# A minibinder for a DUF1232 domain-containing protein

The target is a DUF1232 domain-containing protein from a Saprospirales bacterium.

Target sequence: MDKKELFSAIKKGVKKSGVQLAYSALLMYNAFLRKETPHWARSVITGALVYLICPVDAIPDVTPIVGYTDDLGVLSFALVSIAGYINDDIREKSKEQLSSFCKRYNPRDLQEVDEKL

Starting binder: SRMKAKMLFKLLALALKYYGLYEHTGSQAVKKIIQNIFNYAENIVDSETYKNYVRELISLLENDDPDFEKTLIKYIEEVKKDLQ

Here is the predicted structure of the unmutated complex.
């Protein structure tokens, strides 16, 4: 997973889907970098973040199988699945990284993501 | 087509996400979701190369083959190259 490609996709995602998508992706990226994150969780994170990089927004025909195909839905499901590997250091780092992409955001949007963890 | 390749790329990434959960839980329901994703992907791709990727992944998953995940990641990268 290429950091440059991911951060480019996150930048575009802030405009389209808002800061919750970007923050969720950054949380998962920073969790992926953590040595304590087990292989199964790395697979979940990799699948979700690669899904985000693809330029197709949704695949509606598979929605009955998986329940959702939009980027925020896929990332949110993945994030909840690996929430045990997201600590305060990861949250702080992710908020710092988000500030480099987005100068203004409602802190409540990040709080809503943190509340799902 | 190029749209079909983009769809395949997203479907393989989605399968990897669910495979992580299958590794963790052993859930046959999660394995079935992955199988259904691949069945859909096989039906929509129009390239024999892509059909063969999906058919191989179906077989590897069916057998719980230890090479499944690395083969899936390899094919994600191959489809990504085709999109560049």
């Amino acid at each position: 997973m290429d950091k440059k490609e991911l951060f480019s996709a996150i930048k575009k995602g802030v405009k389209k889907s808002g800061v919750q998508l970007a923050y969720s992706a950054l949380l998962m990226y920073n969790a992926f970098l953590r040595k304590e994150t087990p292989h199964w969780a790395r697979s979940v994170i990799t699948g979700a973040l690669v899904y985000l990089i693809c330029p197709v927004d949704a695949i509606p025909d598979v929605t009955p199988i998986v329940g959702y195909t939009d980027d925020l839905g896929v990332l949110s499901f993945a994030l909840v699945s690996i929430a045990g590997y997201i600590n305060d250091d990861i949250r702080e780092k992710s908020k710092e990284q988000l500030s480099s992409f987005c100068k203004r955001y409602n802190p409540r949007d990040l709080q809503e993501v943190d509340e799902k963890l | 087509s190029r749209m079909k390749a983009k769809m395949l790329f997203k479907l393989l990434a989605l399968a990897l996400k669910y495979y992580g959960l299958y590794e963790h839980t052993g859930s046959q329901a999660v394995k079935k979701i992955i199988q259904n994703i691949f069945n859909y992907a096989e039906n929509i791709v129009d390239s024999e190369t892509y059909k063969n990727y999906v058919r191989e992944l179906i077989s590897l998953l069916e057998n719980d083959d230890p090479d499944f995940e690395k083969t899936l990641i390899k094919y994600i990268e191959e489809v990504k190259k085709d999109l560049q």

All structures and outcomes here are computed, and none has been confirmed by experiment.

## Helix 1 and its neighbours

With L16Y+K17E, the binder is predicted to bind far less tightly than the starting design. No reliable pose emerges. Originally, binder Leu16 lies against target Ser43, Thr46 and Gly47, while Lys17 reaches across target Val44, Gly47, Val74 and Ala78. That largely nonpolar patch may suit lysine's long hydrocarbon stem better than a carboxylate, though the tyrosine could also contribute.

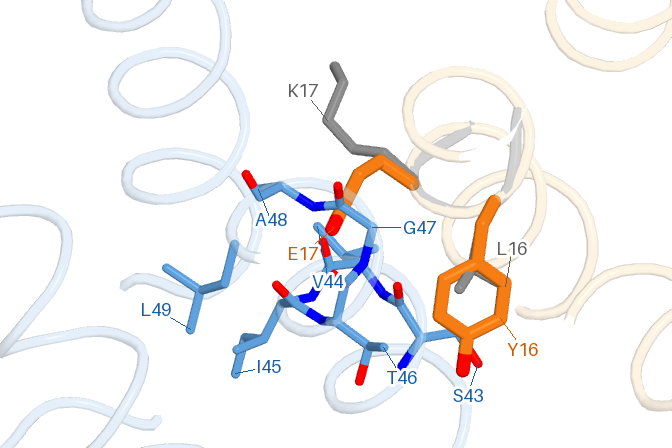
L16Y+K17E laid onto the earlier pose near target Ser43, Val44 and Gly47, with old side chains gray, new ones orange and target residues blue. The close-ups each come from a single predicted structure, whose polar contacts are dashed; a bond that most other predictions lack is treated as absent in the text.

Should F9N+L21F be made instead, recognition of the target is expected to deteriorate sharply, with no convincing complex. Binder Phe9 normally covers target Val50 and Cys54, and Leu21 meets target Val44 and Phe77. A small polar asparagine seems a poor replacement on such a greasy surface, but the two edits cannot be separated.

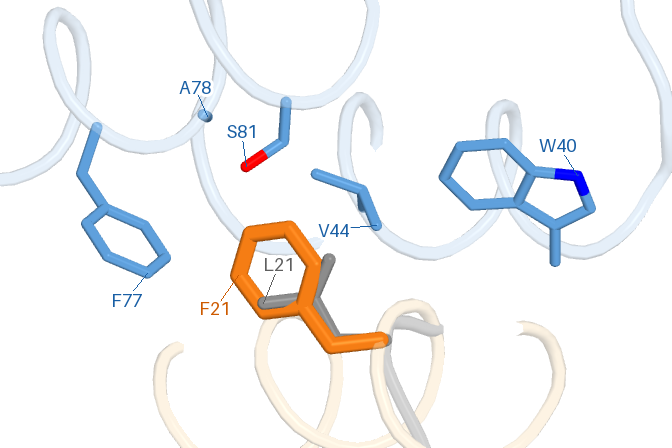
L21F laid onto the earlier pose beside target Trp40, Val44 and Phe77.

The K6Q+L11Y variant is predicted to bind more tightly than the starting design, and becomes the current lead. Binder residue 6 stays on target Val56 and trades Pro55 for Cys54. At position 11, leucine touched target Ile59 and Val62; tyrosine keeps Val62 and hydrogen-bonds to the backbone of Asp61. A ring with a polar tip plausibly suits this mixed surface, although either edit may supply the gain.

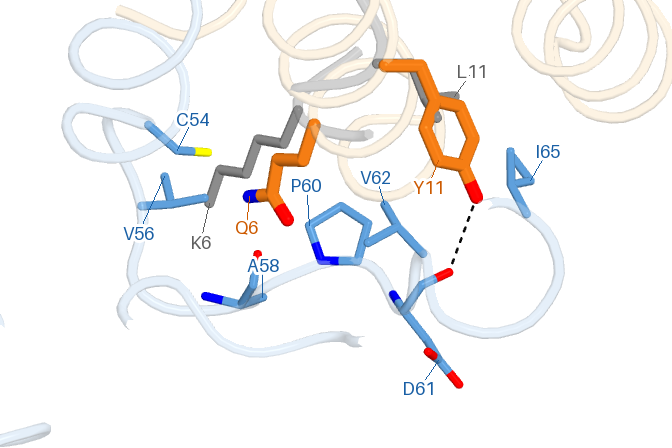
K6Q+L11Y with target Cys54, Val56, Asp61 and Val62.

Here F9L+Y40K raises predicted binding again, and this design becomes the current lead, keeping the earlier pair. Binder Leu9 covers target Val50 and Cys54 as phenylalanine did, so an aromatic ring appears unnecessary. On helix 2, Tyr40 was touching target Ile65, and the more flexible Lys40 reaches Val62 as well. Binder Gln6 also picks up target Pro55, and Met7 settles on Ile59. The benefit may lie in this slightly broader fit.

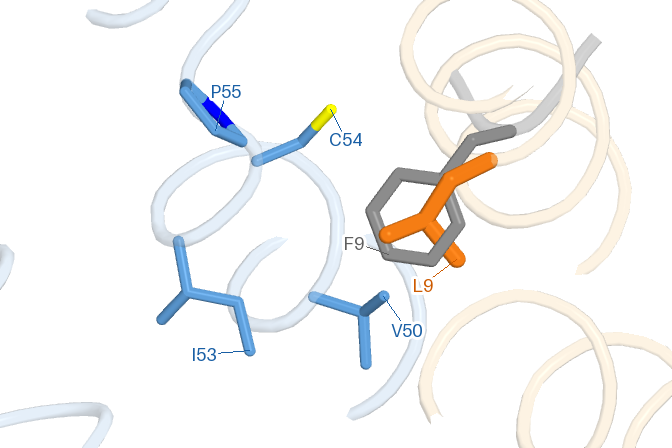
F9L beside target Val50 and Cys54.

## Around target His39, Ser43 and Val50

If the current lead is edited by I44M+E69K, it is expected to bind much less strongly, and the model cannot place it with confidence. Binder Ile44 only grazes target Asp61, but Glu69, on helix 4, hydrogen-bonds to target His39 and Ser43. Lysine reverses the charge and cannot accept hydrogen bonds, which makes it the likelier cause.

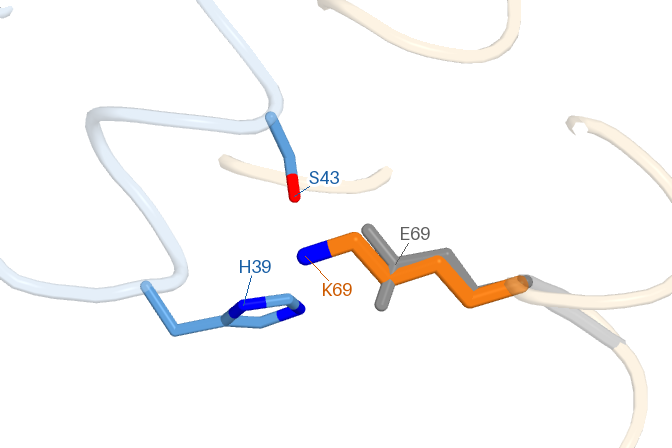
E69K laid onto the earlier pose beside target His39 and Ser43.

In terms of predicted binding, L9E+G20E is a long step backward from the current lead. It yields no dependable pose. One carboxylate replaces the binder leucine on target Val50 and Cys54, where it would be costly to strip of water. The other replaces binder Gly20, which just brushes target Trp40, Ser43 and Val44 and may leave little room for a side chain.

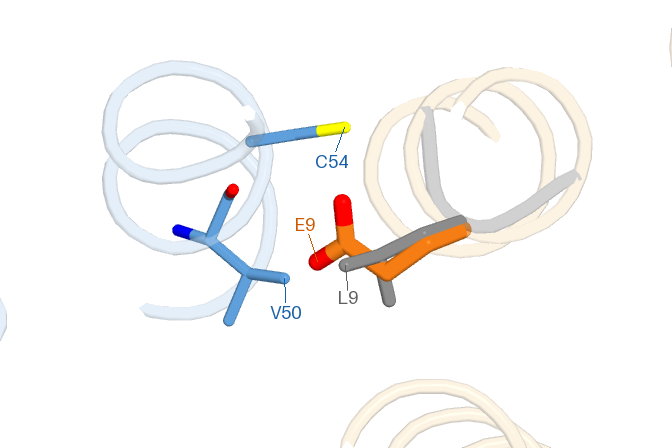
L9E laid onto the earlier pose beside target Val50 and Cys54.

## The target loop around Val56

With K10L+K40W, the binder appears in the model to bind far less tightly, and its position becomes uncertain. In the current lead, binder Lys10 runs its stem past target Tyr51, Cys54, Val56 and Ile59, hydrogen-bonds to the backbone of Tyr51 and Val56, and forms a salt bridge with Asp71. Leucine can imitate only the packing. Tryptophan at binder position 40 might also crowd target Val62 and Ile65.

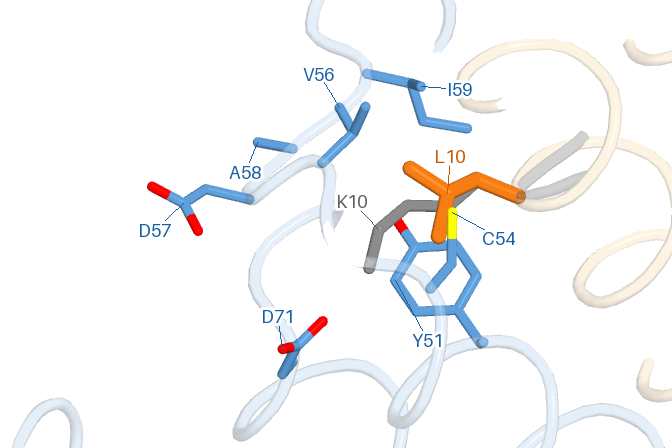
K10L laid onto the earlier pose among target Tyr51, Val56, Ile59 and Asp71.

Should K10F+Y11W be made, predicted recognition deteriorates severely, again without a trustworthy pose. Binder Tyr11, which in the current lead rests on target Ile59 and Val62, gives way to a larger ring. Still, the common thread with the previous design is the loss of Lys10. I suspect that the backbone oxygens and aspartate in this target pocket need an ammonium partner.

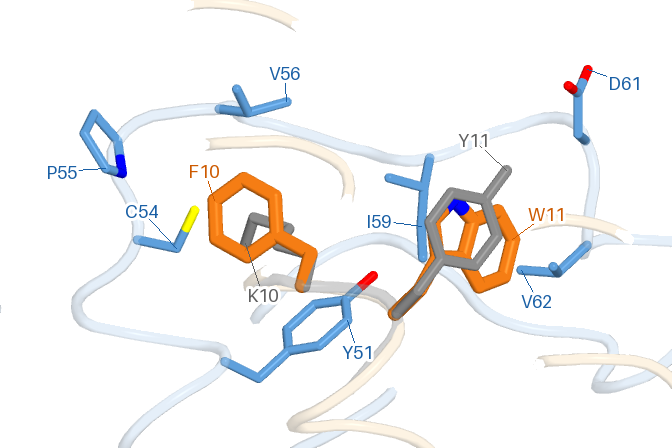
K10F+Y11W laid onto the earlier pose near target Tyr51, Val56, Ile59 and Val62.

## Target Trp40 and the surrounding surface

The E23D+N36D variant is predicted to bind about as tightly as the current lead, and is not kept. Binder Asp23 still touches target Trp40, but the shorter side chain loses glutamate's hydrogen bond to Ser43. Binder Asp36 leans on target Ile65 as asparagine did. That particular hydrogen bond therefore looks dispensable.

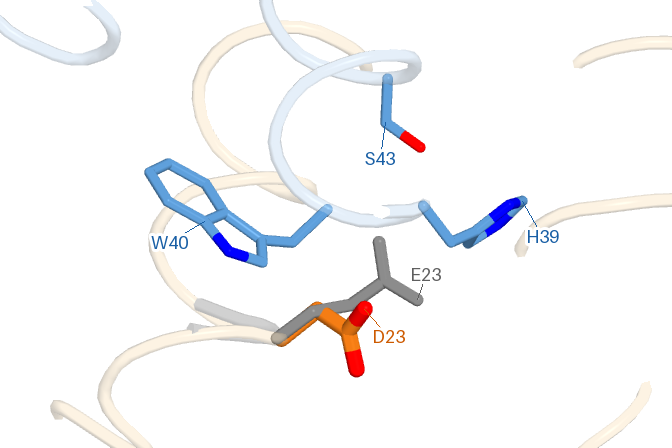
E23D beside target Trp40 and Ser43.

Here G20R+H24R lowers predicted binding drastically, leaving no credible complex. Binder His24 had both packed against and hydrogen-bonded to target Trp40, an arrangement arginine may not reproduce. Meanwhile, a very long side chain replaces binder Gly20 right beside target Trp40, Ser43 and Val44, so crowding is also plausible.

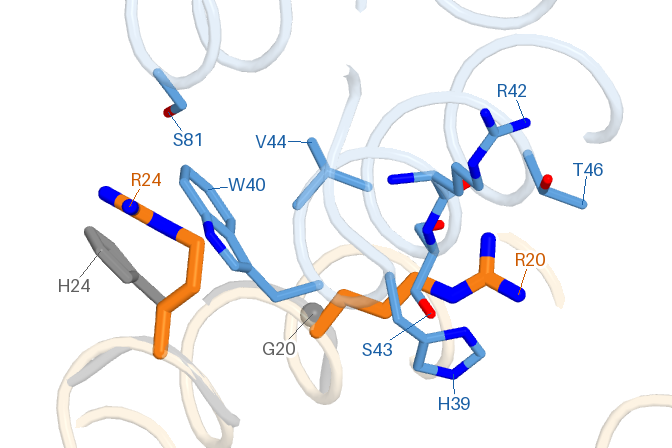
G20R+H24R laid onto the earlier pose near target Trp40, Ser43 and Val44.

## The hydrophobic face of helix 1

If L14W+E69S is introduced, the binder is expected to bind much less strongly. Binder Leu14 sat among target Tyr51, Val66 and Val74; tryptophan leaves Val74 and spreads onto Pro60, Val62, Tyr68 and Thr69. Binder Ser69 scarcely reaches target His39 and loses glutamate's hydrogen bonds, although Glu23 now bonds to that histidine. Binder Met7 also leaves target Ile59, and Lys17 leaves Ala78. The wider contact of the tryptophan may thus reflect a disturbed fit.

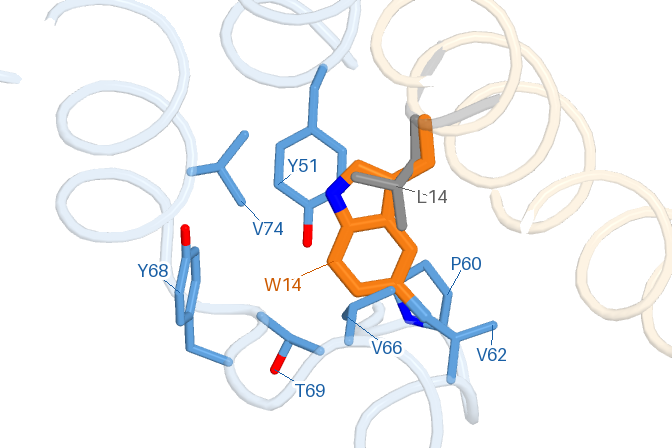
L14W among target Tyr51, Pro60, Val66, Tyr68 and Val74.

In terms of predicted binding, L21W+K80R is neither a gain nor a loss, and the current lead stays. Binder residue 21 moves from target Val44 and Phe77 to Trp40 and Ser81, and Lys17 also loses Phe77. Binder Arg80 preserves lysine's salt bridge with target Glu5. Position 21 seems to have room for a big ring, which points toward F9N as the trouble in F9N+L21F.

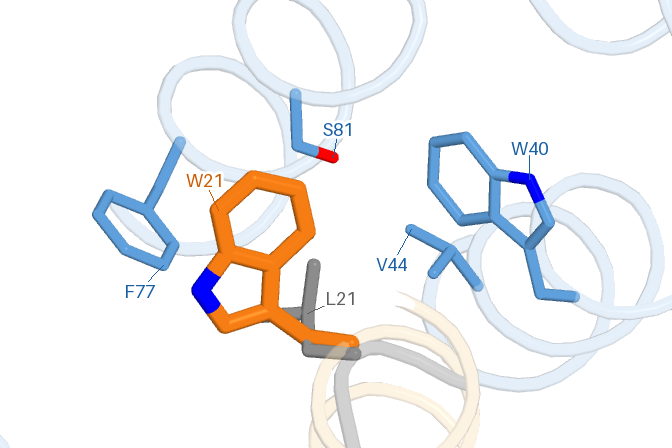
L21W with target Trp40, Val44, Phe77 and Ser81.

With L14A+L21I, the binder is modelled as binding less tightly. Binder Ala14 retains target Tyr51 but cannot reach Val66 or Val74, and Ile21 keeps Val44 without Phe77. Other contacts loosen too: binder Met7 leaves target Ile59, Asn36 leaves Ile65, and Lys10 loses its bond to the Tyr51 backbone. An underfilled hydrophobic pocket is a reasonable reading.

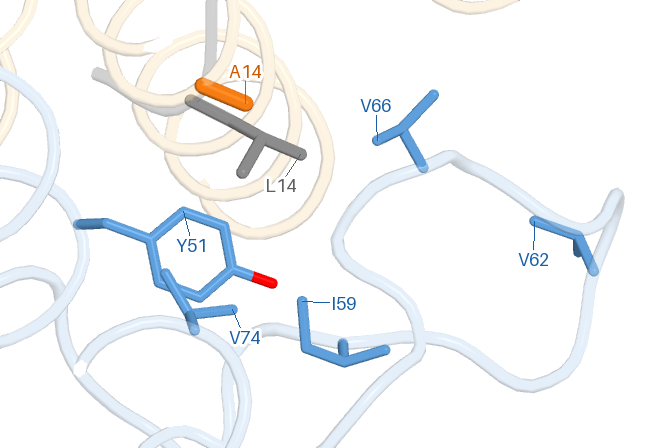
L14A facing target Tyr51, Val66 and Val74.

Should L9I+K17P be made, recognition is predicted to continue essentially unaltered, so the current lead stands. Binder Ile9 keeps target Cys54 but not Val50. Binder Pro17 keeps target Val44 and Gly47 while giving up Phe77 and Ala78, and Leu21 slips off Val44. Perhaps in compensation, binder Lys10 bonds to the target Cys54 backbone, and Tyr11 and Lys40 touch Asp61. Proline usually strains a helix, and the contacts don't explain why it is tolerated, but position 17 apparently needs no positive charge.

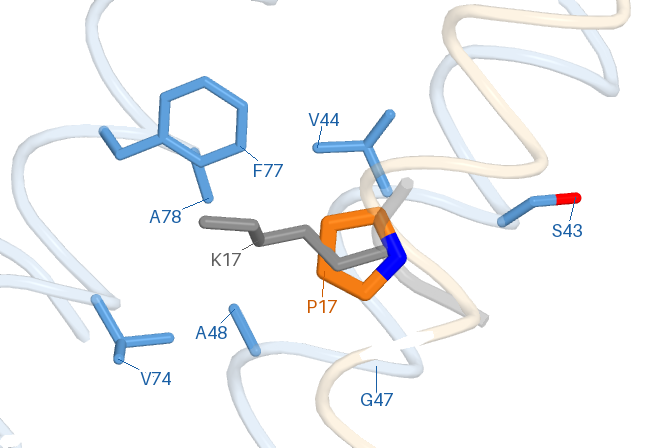
K17P near target Val44, Gly47, Phe77 and Ala78.

The M3I+L16F variant is expected to bind about as tightly as the current lead, and is also set aside. Binder Met3 hardly touched target Val56, and isoleucine makes no lasting contact. Binder Phe16 covers target Ser43, Thr46 and Gly47 just as leucine did, while Lys17 loses Phe77 and Glu69 loses its bond to Ser43. A ring evidently fits at position 16, which shifts suspicion in L16Y+K17E toward the glutamate without clearing tyrosine's hydroxyl.

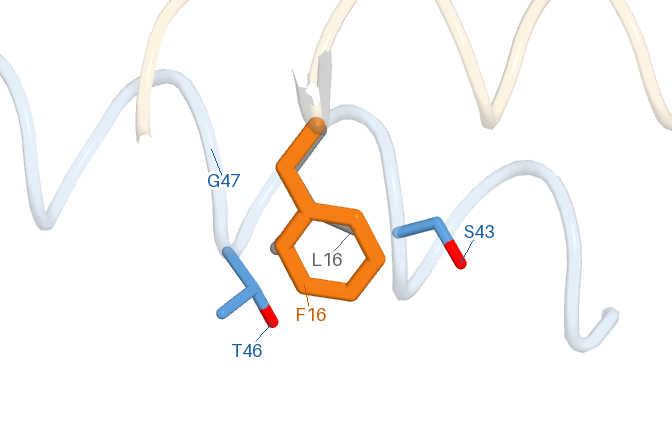
L16F against target Ser43, Thr46 and Gly47.

## The target helix at Ser43 and Val44

Here G20Y+E69S lowers predicted binding steeply, and no well-defined pose remains. Tyrosine adds bulk where binder Gly20 skims target Trp40, Ser43 and Val44, and serine is probably too short to replace Glu69's bonds to target His39 and Ser43. L14W+E69S still gave a pose, hinting that the tyrosine adds damage of its own.

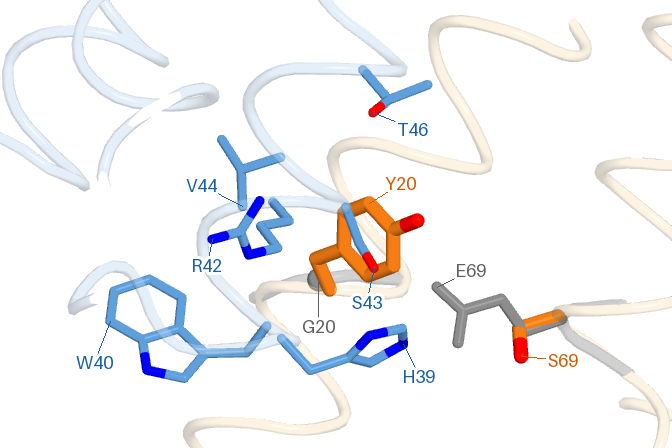
G20Y+E69S laid onto the earlier pose near target His39, Trp40, Ser43 and Val44.

If the current lead takes K17E+Y18F, it is predicted to bind far less strongly, with no secure placement on the target. Binder Tyr18 lay against target Val66 and Phe77, and phenylalanine removes only its hydroxyl. Glutamate again replaces binder Lys17 over target Val44, Gly47, Phe77 and Ala78. Since proline was tolerated there, the likelier problem is a negative charge on a nonpolar patch.

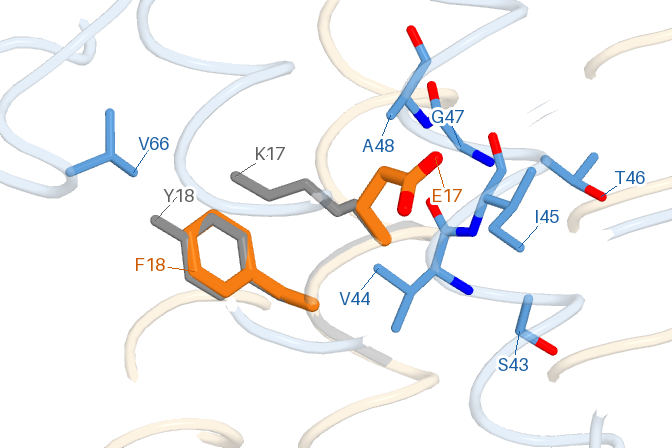
K17E+Y18F laid onto the earlier pose near target Val44, Gly47 and Val66.

## The whole interface

The best design carries K6Q+F9L+L11Y+Y40K. It is predicted to bind far better than the starting design, with a confidently modelled interface.

Final binder: SRMKAQMLLKYLALALKYYGLYEHTGSQAVKKIIQNIFNKAENIVDSETYKNYVRELISLLENDDPDFEKTLIKYIEEVKKDLQ

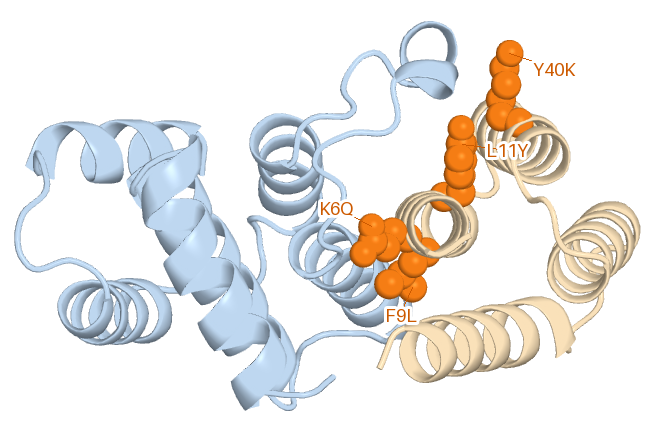
The final complex, with the target pale blue, the binder pale orange and the side chains that differ from the start as orange spheres.

The predictions favor a binder that lays helix 1 along a mostly nonpolar target surface and anchors it with Lys10, which satisfies the backbone of target Tyr51 and Val56 and the charge of Asp71. Around that anchor they favor a hydrophobic residue at binder position 9, with leucine in the best design, a leucine-sized one at 14, and leucine or phenylalanine at 16. Binder Gln6, Tyr11 and Lys40 line the target stretch from Pro55 to Ile65. Toward the other end, the predictions favor keeping binder Gly20 close to the target helix, His24 on target Trp40, and Glu69 on target His39 and Ser43. Binder positions 21, 23, 36 and 80 tolerate some change without predicted gain.

Because every edit was made in a pair, individual blame remains an inference. Even so, the predictions consistently disfavor polar or acidic residues at binder position 9, hydrophobic replacements for Lys10, much larger or smaller side chains at 14, glutamate at 17, bulk at 20, and the loss of the carboxylate at 69.